The binder covers a largely helical face of an IS630 family transposase from Streptomycetaceae, along with the adjoining loops. All structures and binding outcomes here come from computational prediction, not measurement.

Target: MCDLYRDPPEGAVVLSIDEKTAIAARARRHPGRPARPGEPAREEFEYRRRGTASLVAALDVRTGEVLTEIIARNDAATFTAFLDQLDTAIAPDQDIHVVLDNGSSHTAKHTKAWLADHSCWHVHWTPPHASWLNQIELFFSVLTRRVLRNGDFSSRNDLIDKLESYVIGRNETAKPYRWTYDGSPLKTA

Starting binder, 66 residues in three helices: SPDEELRRIIEETYERASRAKNLEEFDRIPDELFAYVKAAGTEEAVRIWLEYLPAFLRLYAEYARQ

Co-folded model of the target and the binder:
């Protein structure tokens, strides 16, 4: 795994893949209540839940581009359908290295059979105590801050539209990540 | 600047990580930094972290061989 990020095989694609599940389409129950004489303004503390959406996401760790798919279930059949989309989109002769956690959809027999049939795919499992190896979590953290944290969604479809619009807009401005630090020690002083 | 401050924090964290005695002592150090970067939740913080990721991977590989 460690050499995958530092010194990937020439021409190889390196992906970080994970799911974000049960994202709530929350709408504020009421607009904030205006101040009254002798009373300060109050924020509404409850949200109406208008359904949920889940997504699977793949980060290309070199280009910074992200592909997402809205999913109905977090299961192996759904996960391998997403892998099929990626496999179709990537040139047929490229080696594909993927960083995955040990989630049940990733380790299921169905998924292992899919990987056995696609020899250009090479899985690298993150250790349970090294979440910092799972770079897709950075995309989810930015998604949460930019879209979800204070979001006000009128419906499940509104949530989905805003998620998809965010990804499209983000990818239009994506810059390749700079691997300018060659793995030498930072300081020797 | 916030970018200079983050780089300073990363470099100090690397120095602490490089002095770990074993993998068990090492394991939590980059996770703490990763949580800090995630809490910032900005593309700028992510890009800065990823510049240094190869250095932390080198250390991890050294400790994991023990």
């Amino acid at each position: 795994m460690c050499d995958l990020y530092r010194d990937p095989p020439e021409g190889a694609v390196v992906l970080s893949i994970d799911e974000k599940t049960a994202i709530a389409a929350r709408a504020r129950r009421h607009p904030g209540r205006p101040a009254r004489p002798g009373e300060p303004a109050r924020e509404e503390f409850e949200y109406r839940r208008r359904g949920t959406a889940s997504l699977v996401a793949a980060l290309d760790v070199r280009t910074g581009e992200v592909l997402t798919e809205i999913i109905a279930r977090n299961d192996a059949a759904t996960f391998t359908a997403f892998l099929d989309q990626l496999d179709t989109a990537i040139a047929p002769d490229q080696d594909i290295h993927v960083v995955l956690d040990n989630g049940s959809s990733h380790t299921a027999k169905h998924t292992k059979a899919w990987l056995a049939d696609h020899s250009c795919w090479h899985v690298h499992w993150t250790p349970p105590h090294a979440s910092w190896l799972n770079q897709i979590e950075l995309f989810f953290s930015v998604l949460t801050r930019r879209v979800l944290r204070n979001g006000d969604f009128s419906s499940r479809n509104d949530l989905i539209d805003k998620l998809e619009s965010y990804v499209i807009g983000r990818n239009e401005t994506a810059k390749p990540y700079r691997w300018t630090y060659d793995g030498s020690p930072l300081k020797t002083a | 600047s916030p970018d200079e401050e983050l780089r300073r924090i990363i470099e100090e964290t690397y120095e602490r990580a490089s002095r770990a005695k074993n993998l068990e002592e090492f394991d939590r150090i980059p996770d703490e930094l990763f949580a800090y970067v995630k809490a910032a939740g900005t593309e700028e913080a992510v890009r800065i972290w990823l510049e240094y990721l190869p250095a932390f991977l080198r250390l991890y590989a050294e400790y994991a061989r023990q």

The binder's second and third helices make most of the contacts, flanking target Trp132 and Leu138. Each candidate carries substitutions in the template, the best binder so far.

The p.Phe34Ile, p.Leu50Phe, p.Leu53Phe variant is predicted to bind less well than the template. Ile34 in the second helix keeps target Trp132 and Leu138 but loses Ser131 and Glu137. In the third helix, Phe50 adds target Trp179, and Phe53 trades Gln135 for Tyr5 and Leu133. Binder Trp49 loses its hydrogen bond to target Gln135, so the new rings may be crowding their neighbours.

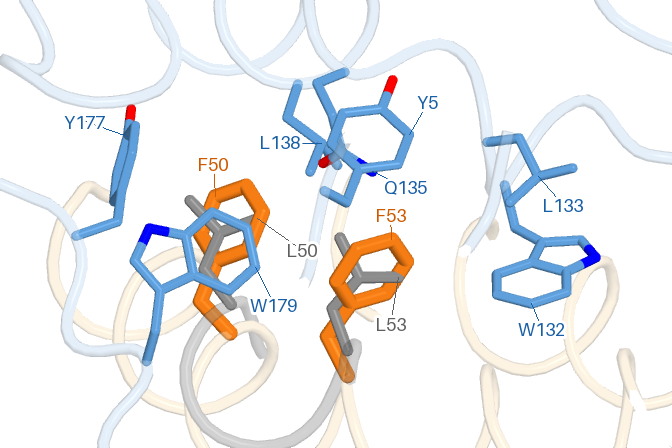
Substitutions p.Leu50Phe and p.Leu53Phe near target Trp132, Gln135 and Trp179, with old side chains gray, new ones orange and target residues blue. These views use one predicted model apiece and draw its polar contacts as dashes; the description keeps to bonds found in a majority of the models.

For predicted binding, p.Glu11Ser with p.Phe34Leu is very harmful. Ser11 in the first helix cannot keep glutamate's salt bridge to target Lys187. Leu34, like isoleucine, misses target Ser131 and Glu137, and binder Asp31 loses its hydrogen bond to the Ser131 backbone. Either substitution could be responsible.

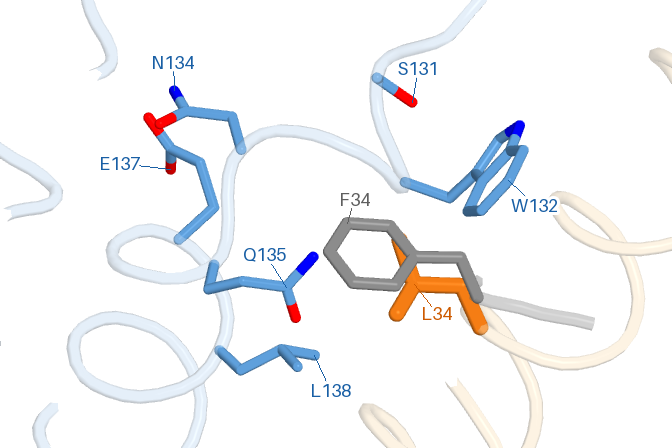
Substitution p.Phe34Leu beside target Ser131, Trp132, Glu137 and Leu138.

Checked in silico, p.Glu11Tyr with p.Phe34Gln looks like a major downgrade. Tyr11 replaces the salt bridge with packing against target Leu186 and Lys187. Gln34 gains a hydrogen bond to the target Trp132 backbone, but binder Trp49 loses both Trp132 and its Gln135 bond, which may outweigh that gain.

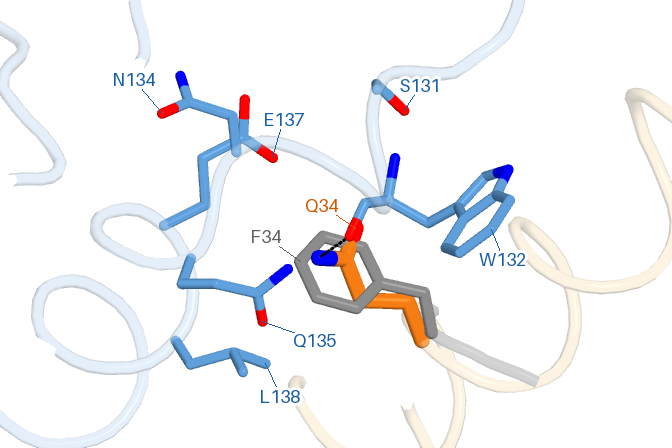
Substitution p.Phe34Gln beside target Trp132, Gln135 and Leu138.

Given p.Lys38Leu and p.Phe56Gln, predicted binding drops sharply. Leu38 in the second helix still touches target Glu137 but has no charge to pair with it. Gln56 in the third helix gives up phenylalanine's contact with target Trp132, and binder Phe26 and Asp31 lose their hold on that residue too. The cover around the tryptophan seems to loosen.

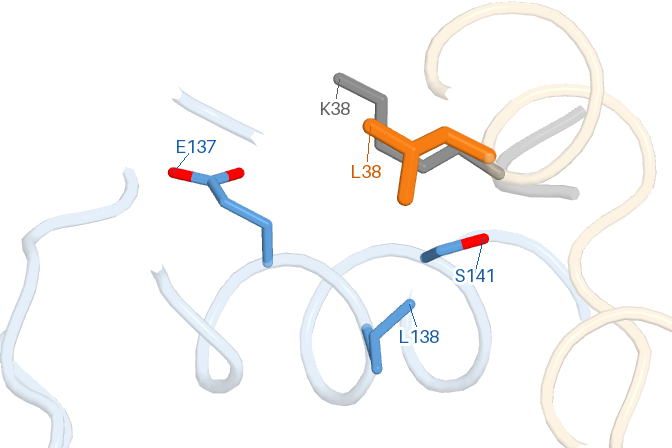
Substitution p.Lys38Leu beside target Glu137, Leu138 and Ser141.

With p.Phe34Leu, p.Ala40Leu and p.Arg58Asn in place, the binder is predicted to fall far short of the template. In the template, Phe34 rests on target Trp132 and Leu138, the Ala40 backbone bonds to target Arg145, and Arg58 bonds to the target Gly183 backbone. This candidate cannot be placed reliably on the target, so contacts offer no explanation.

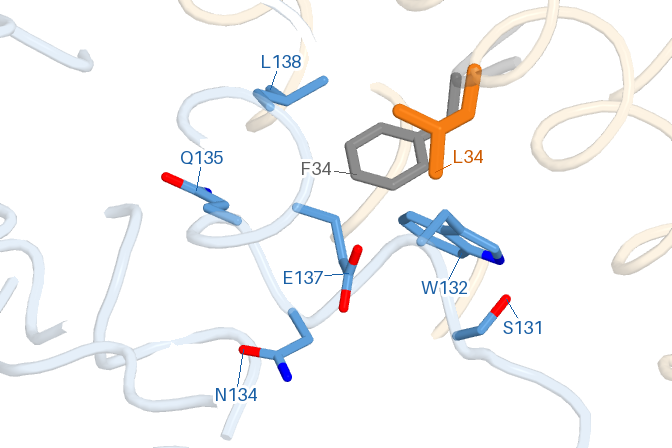
Substitution p.Phe34Leu with target Trp132, Glu137 and Leu138.

Entry for p.Pro30Val: a predicted improvement on the template. Both residues touch target Trp132, but valine restores a backbone NH within the second helix. A more regular helix may explain why binder Asp27 now hydrogen-bonds to Trp132 and, along with Asp31, reaches target Ala130. Binder Glu51 loses its salt bridge to target Arg178. This candidate becomes the template.

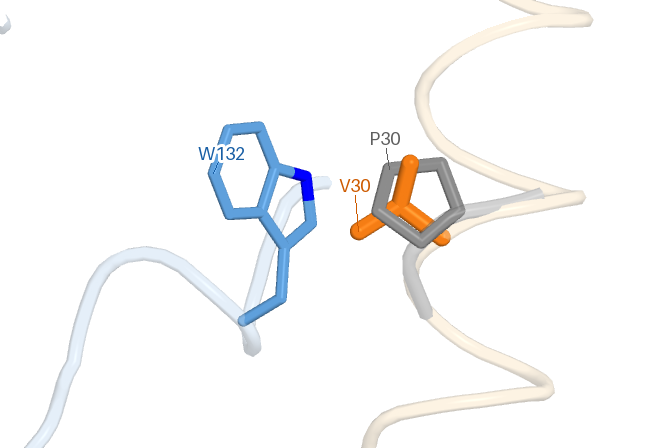
Substitution p.Pro30Val beside target Trp132.

The p.Ala40Asp, p.Glu43Gln, p.Leu50Ile variant's computed binding badly trails the template's. Asp40 bonds to target Arg145 through its backbone, but neutral Gln43, early in the third helix, forfeits the salt bridge to target Arg170 and only grazes Val142. Ile50 keeps target Tyr177 and loses Gln135. The missing charge is one plausible cause.

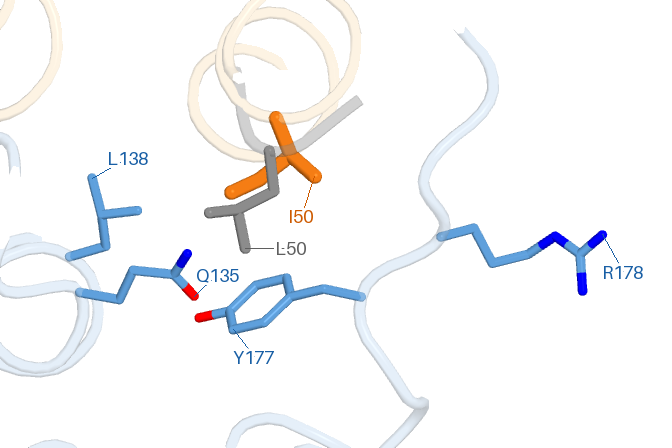
Substitution p.Leu50Ile near target Gln135, Leu138 and Tyr177.

For modelled binding, p.Asp31Asn with p.Phe34His is beneficial. Asn31 keeps aspartate's hydrogen bonds to target Ser131 and Trp132 and adds the His129 backbone, as suits an amide that can donate as well as accept. His34 retains a ring against target Trp132 and Leu138 while bonding to Gln135 and the Trp132 backbone. This partly polar site seems to reward such groups, though neither substitution is tested alone. Both enter the template.

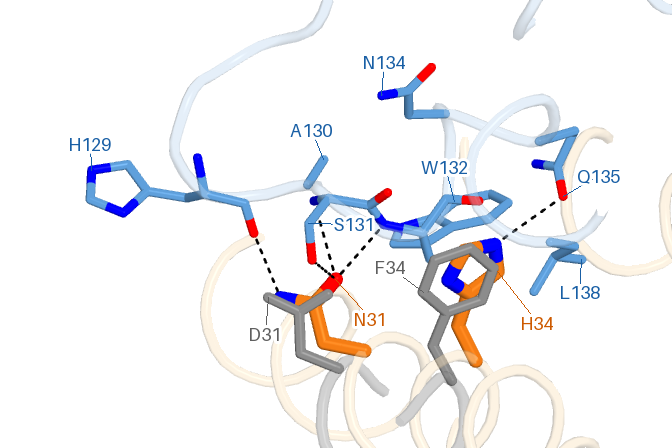
Substitutions p.Asp31Asn and p.Phe34His among target His129, Ser131, Trp132 and Gln135.

Run in silico, p.Glu43Ala with p.Ala55Gly looks like a downgrade. Ala43 loses glutamate's salt bridge to target Arg170 and hydrogen bond to Tyr166, again suggesting that the carboxylate matters. Gly55 loses contact with target Tyr181 and may also make the third helix less stable.

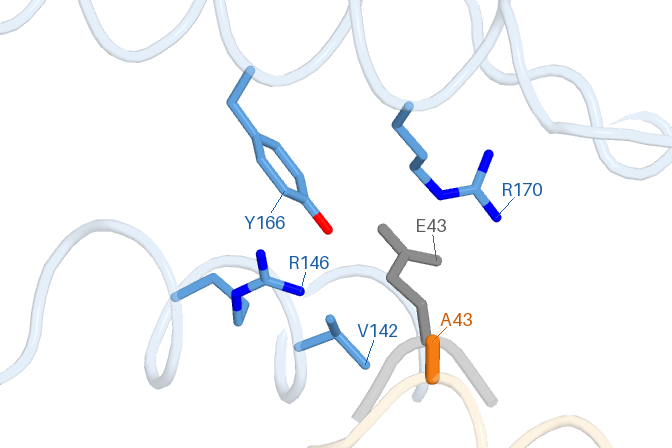
Substitution p.Glu43Ala near target Val142, Tyr166 and Arg170.

Given p.Leu50Tyr alone, expected binding falls steeply. Tyr50 keeps leucine's contacts with target Gln135 and Tyr177, adds Leu138 and hydrogen-bonds to Gln135. However, binder His34 loses its bonds to target Trp132 and Gln135, and binder Lys38 its salt bridge to target Glu137. The bulky phenol probably disturbs the neighbouring polar network.

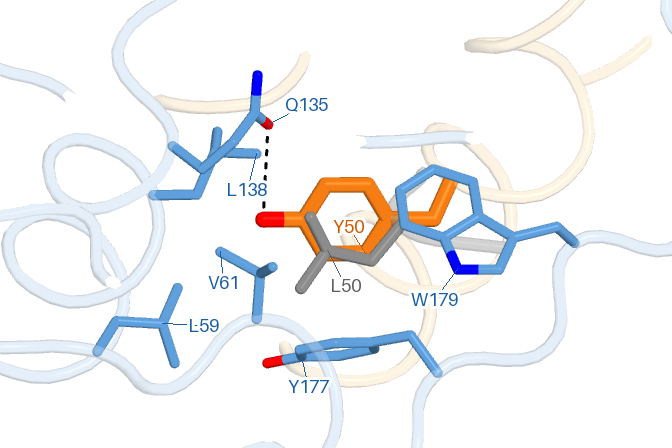
Substitution p.Leu50Tyr among target Gln135, Leu138 and Tyr177.

With p.Lys38Pro and p.Arg65Tyr in place, the modelled binder greatly underperforms the template. Tyr65, near the C-terminus, removes a positive charge close to target Arg6. Pro38 removes the lysine that pairs with target Glu137 and may distort the second helix. No dependable binding position emerges, so that reading rests on chemistry alone.

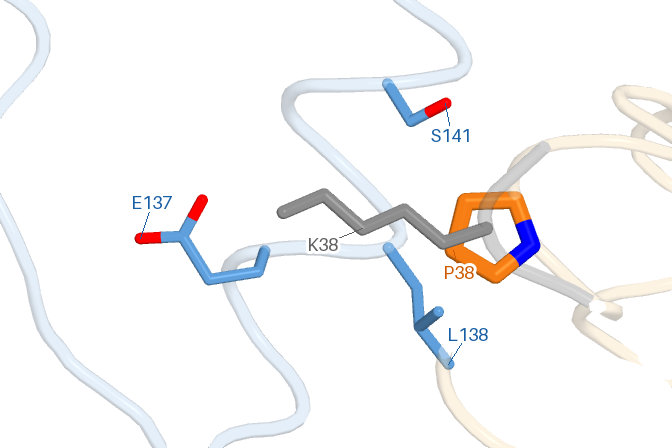
Substitution p.Lys38Pro laid onto the template's pose, beside target Glu137, Leu138 and Ser141.

Entry for p.Gly41Glu, p.Arg47Met and p.Ala64Glu: a predicted step up from the template. In the loop between the second and third helices, where glycine makes only glancing contact, Glu41 lies against target Ser141 and Arg145 and forms a salt bridge with Arg149. Met47 touches target Gly64 in place of arginine's partner Tyr177. Glu64 reaches target Tyr5, where alanine has no lasting contact. Charge pairing and wider coverage may both help, and all three are carried forward.

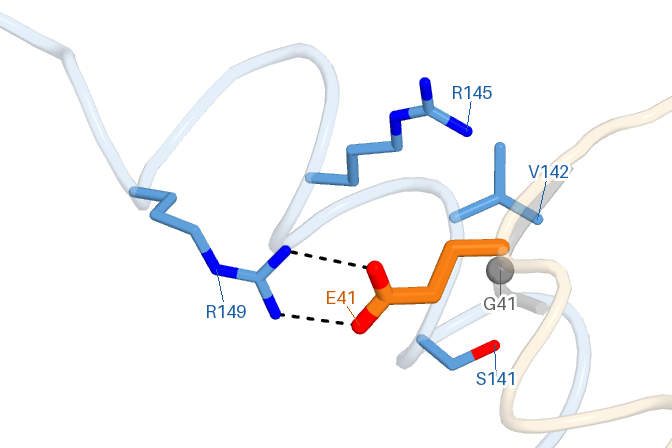
Substitution p.Gly41Glu near target Ser141, Arg145 and Arg149.

The p.Val37Met, p.Arg58Gln variant's predicted binding falls below the template's. Met37 in the second helix only skims target Leu138, which the compact valine sits against. Gln58 in the third exchanges a salt bridge with target Asp7 for a hydrogen bond to the Gly183 backbone. Binder His34 also loses its bond to target Trp132. Any of these losses could contribute.

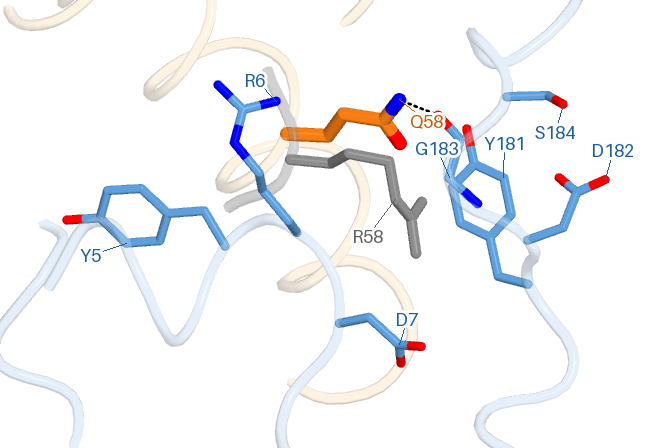
Substitution p.Arg58Gln near target Asp7 and Gly183.

For computed binding, p.Glu11Asp with p.Glu41Asp is harmful. Position 11 has no persistent target contact before or after. Asp41 keeps the salt bridge to target Arg149 and adds one to Arg145, yet binder His34 again loses its bond to target Trp132. The shorter side chain may shift the binder, but the contacts do not clearly explain the decline.

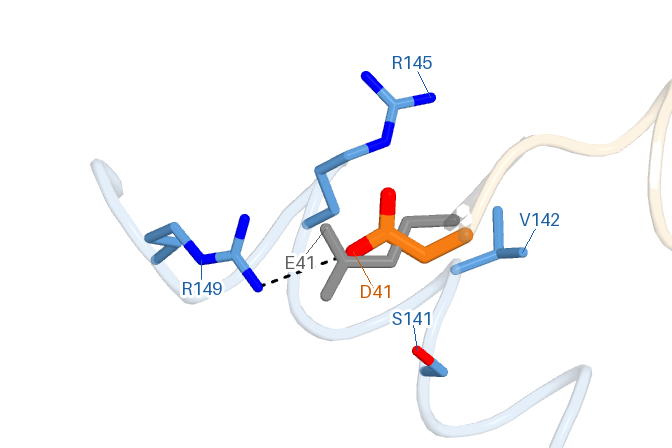
Substitution p.Glu41Asp near target Ser141, Arg145 and Arg149.

Checked in silico, p.Glu51Ala looks like a wash. Glu51 in the third helix has no stable target partner in this template, and Ala51 just brushes target Trp179, so there is apparently little to lose or gain. The template keeps glutamate.

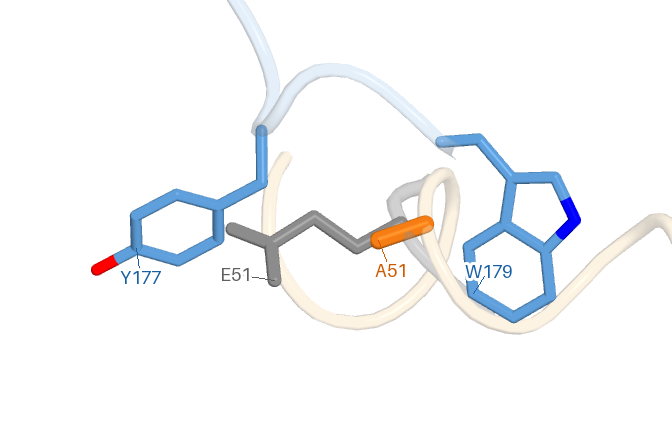
Substitution p.Glu51Ala near target Tyr177 and Trp179.

Given p.Ala55Leu and p.Leu57Met, predicted binding stays about level. Leu55 reaches target Pro185, where alanine only grazes Gly183. Met57 keeps target Tyr5 and Trp132 and adds Met1 and Leu133. Meanwhile binder Arg58 loses its salt bridge to target Asp7, and binder Tyr60 and Ala61 leave target Tyr5. Gains and losses may cancel, and the template stands.

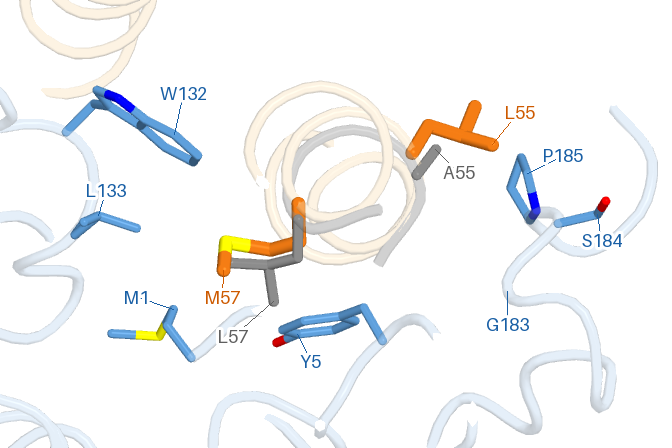
Substitutions p.Ala55Leu and p.Leu57Met near target Met1, Tyr5, Trp132 and Pro185.

The best design carries p.Pro30Val, p.Asp31Asn, p.Phe34His, p.Gly41Glu, p.Arg47Met and p.Ala64Glu. It is predicted to bind far better than the starting binder, with a confidently modelled interface.

Final binder: SPDEELRRIIEETYERASRAKNLEEFDRIVNELHAYVKAAETEEAVMIWLEYLPAFLRLYAEYERQ

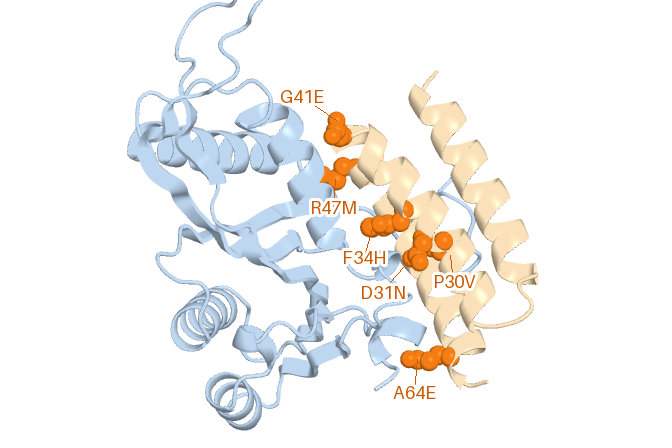
The final complex, with the target pale blue, the binder pale orange and side chains that differ from the start as orange spheres.

The predictions favor a binder that surrounds target Trp132 with nonpolar and aromatic side chains at positions 26, 30, 49, 53, 56, 57 and 60, and covers target Leu138 with Val37 and Val46. Valine is preferred to proline at position 30. Alongside, the pair Asn31 and His34 supplies hydrogen bonds to the target's His129 to Trp132 backbone and to Gln135.

Around that core, they favor complementary charges: binder Lys38 for target Glu137, Glu41 for Arg149, Glu43 for Arg170 and Arg58 for Asp7, although each is tested only alongside other substitutions. Met47 and Glu64 extend coverage, while position 51 tolerates alanine.

The clearest thing to avoid is tyrosine in place of binder Leu50. Candidates with isoleucine, leucine or glutamine at 34, or without the charge at 38 or 43, also fare worse in prediction. Added contacts do not appear to pay when they cost the existing hydrogen bonds around target Trp132 and Gln135.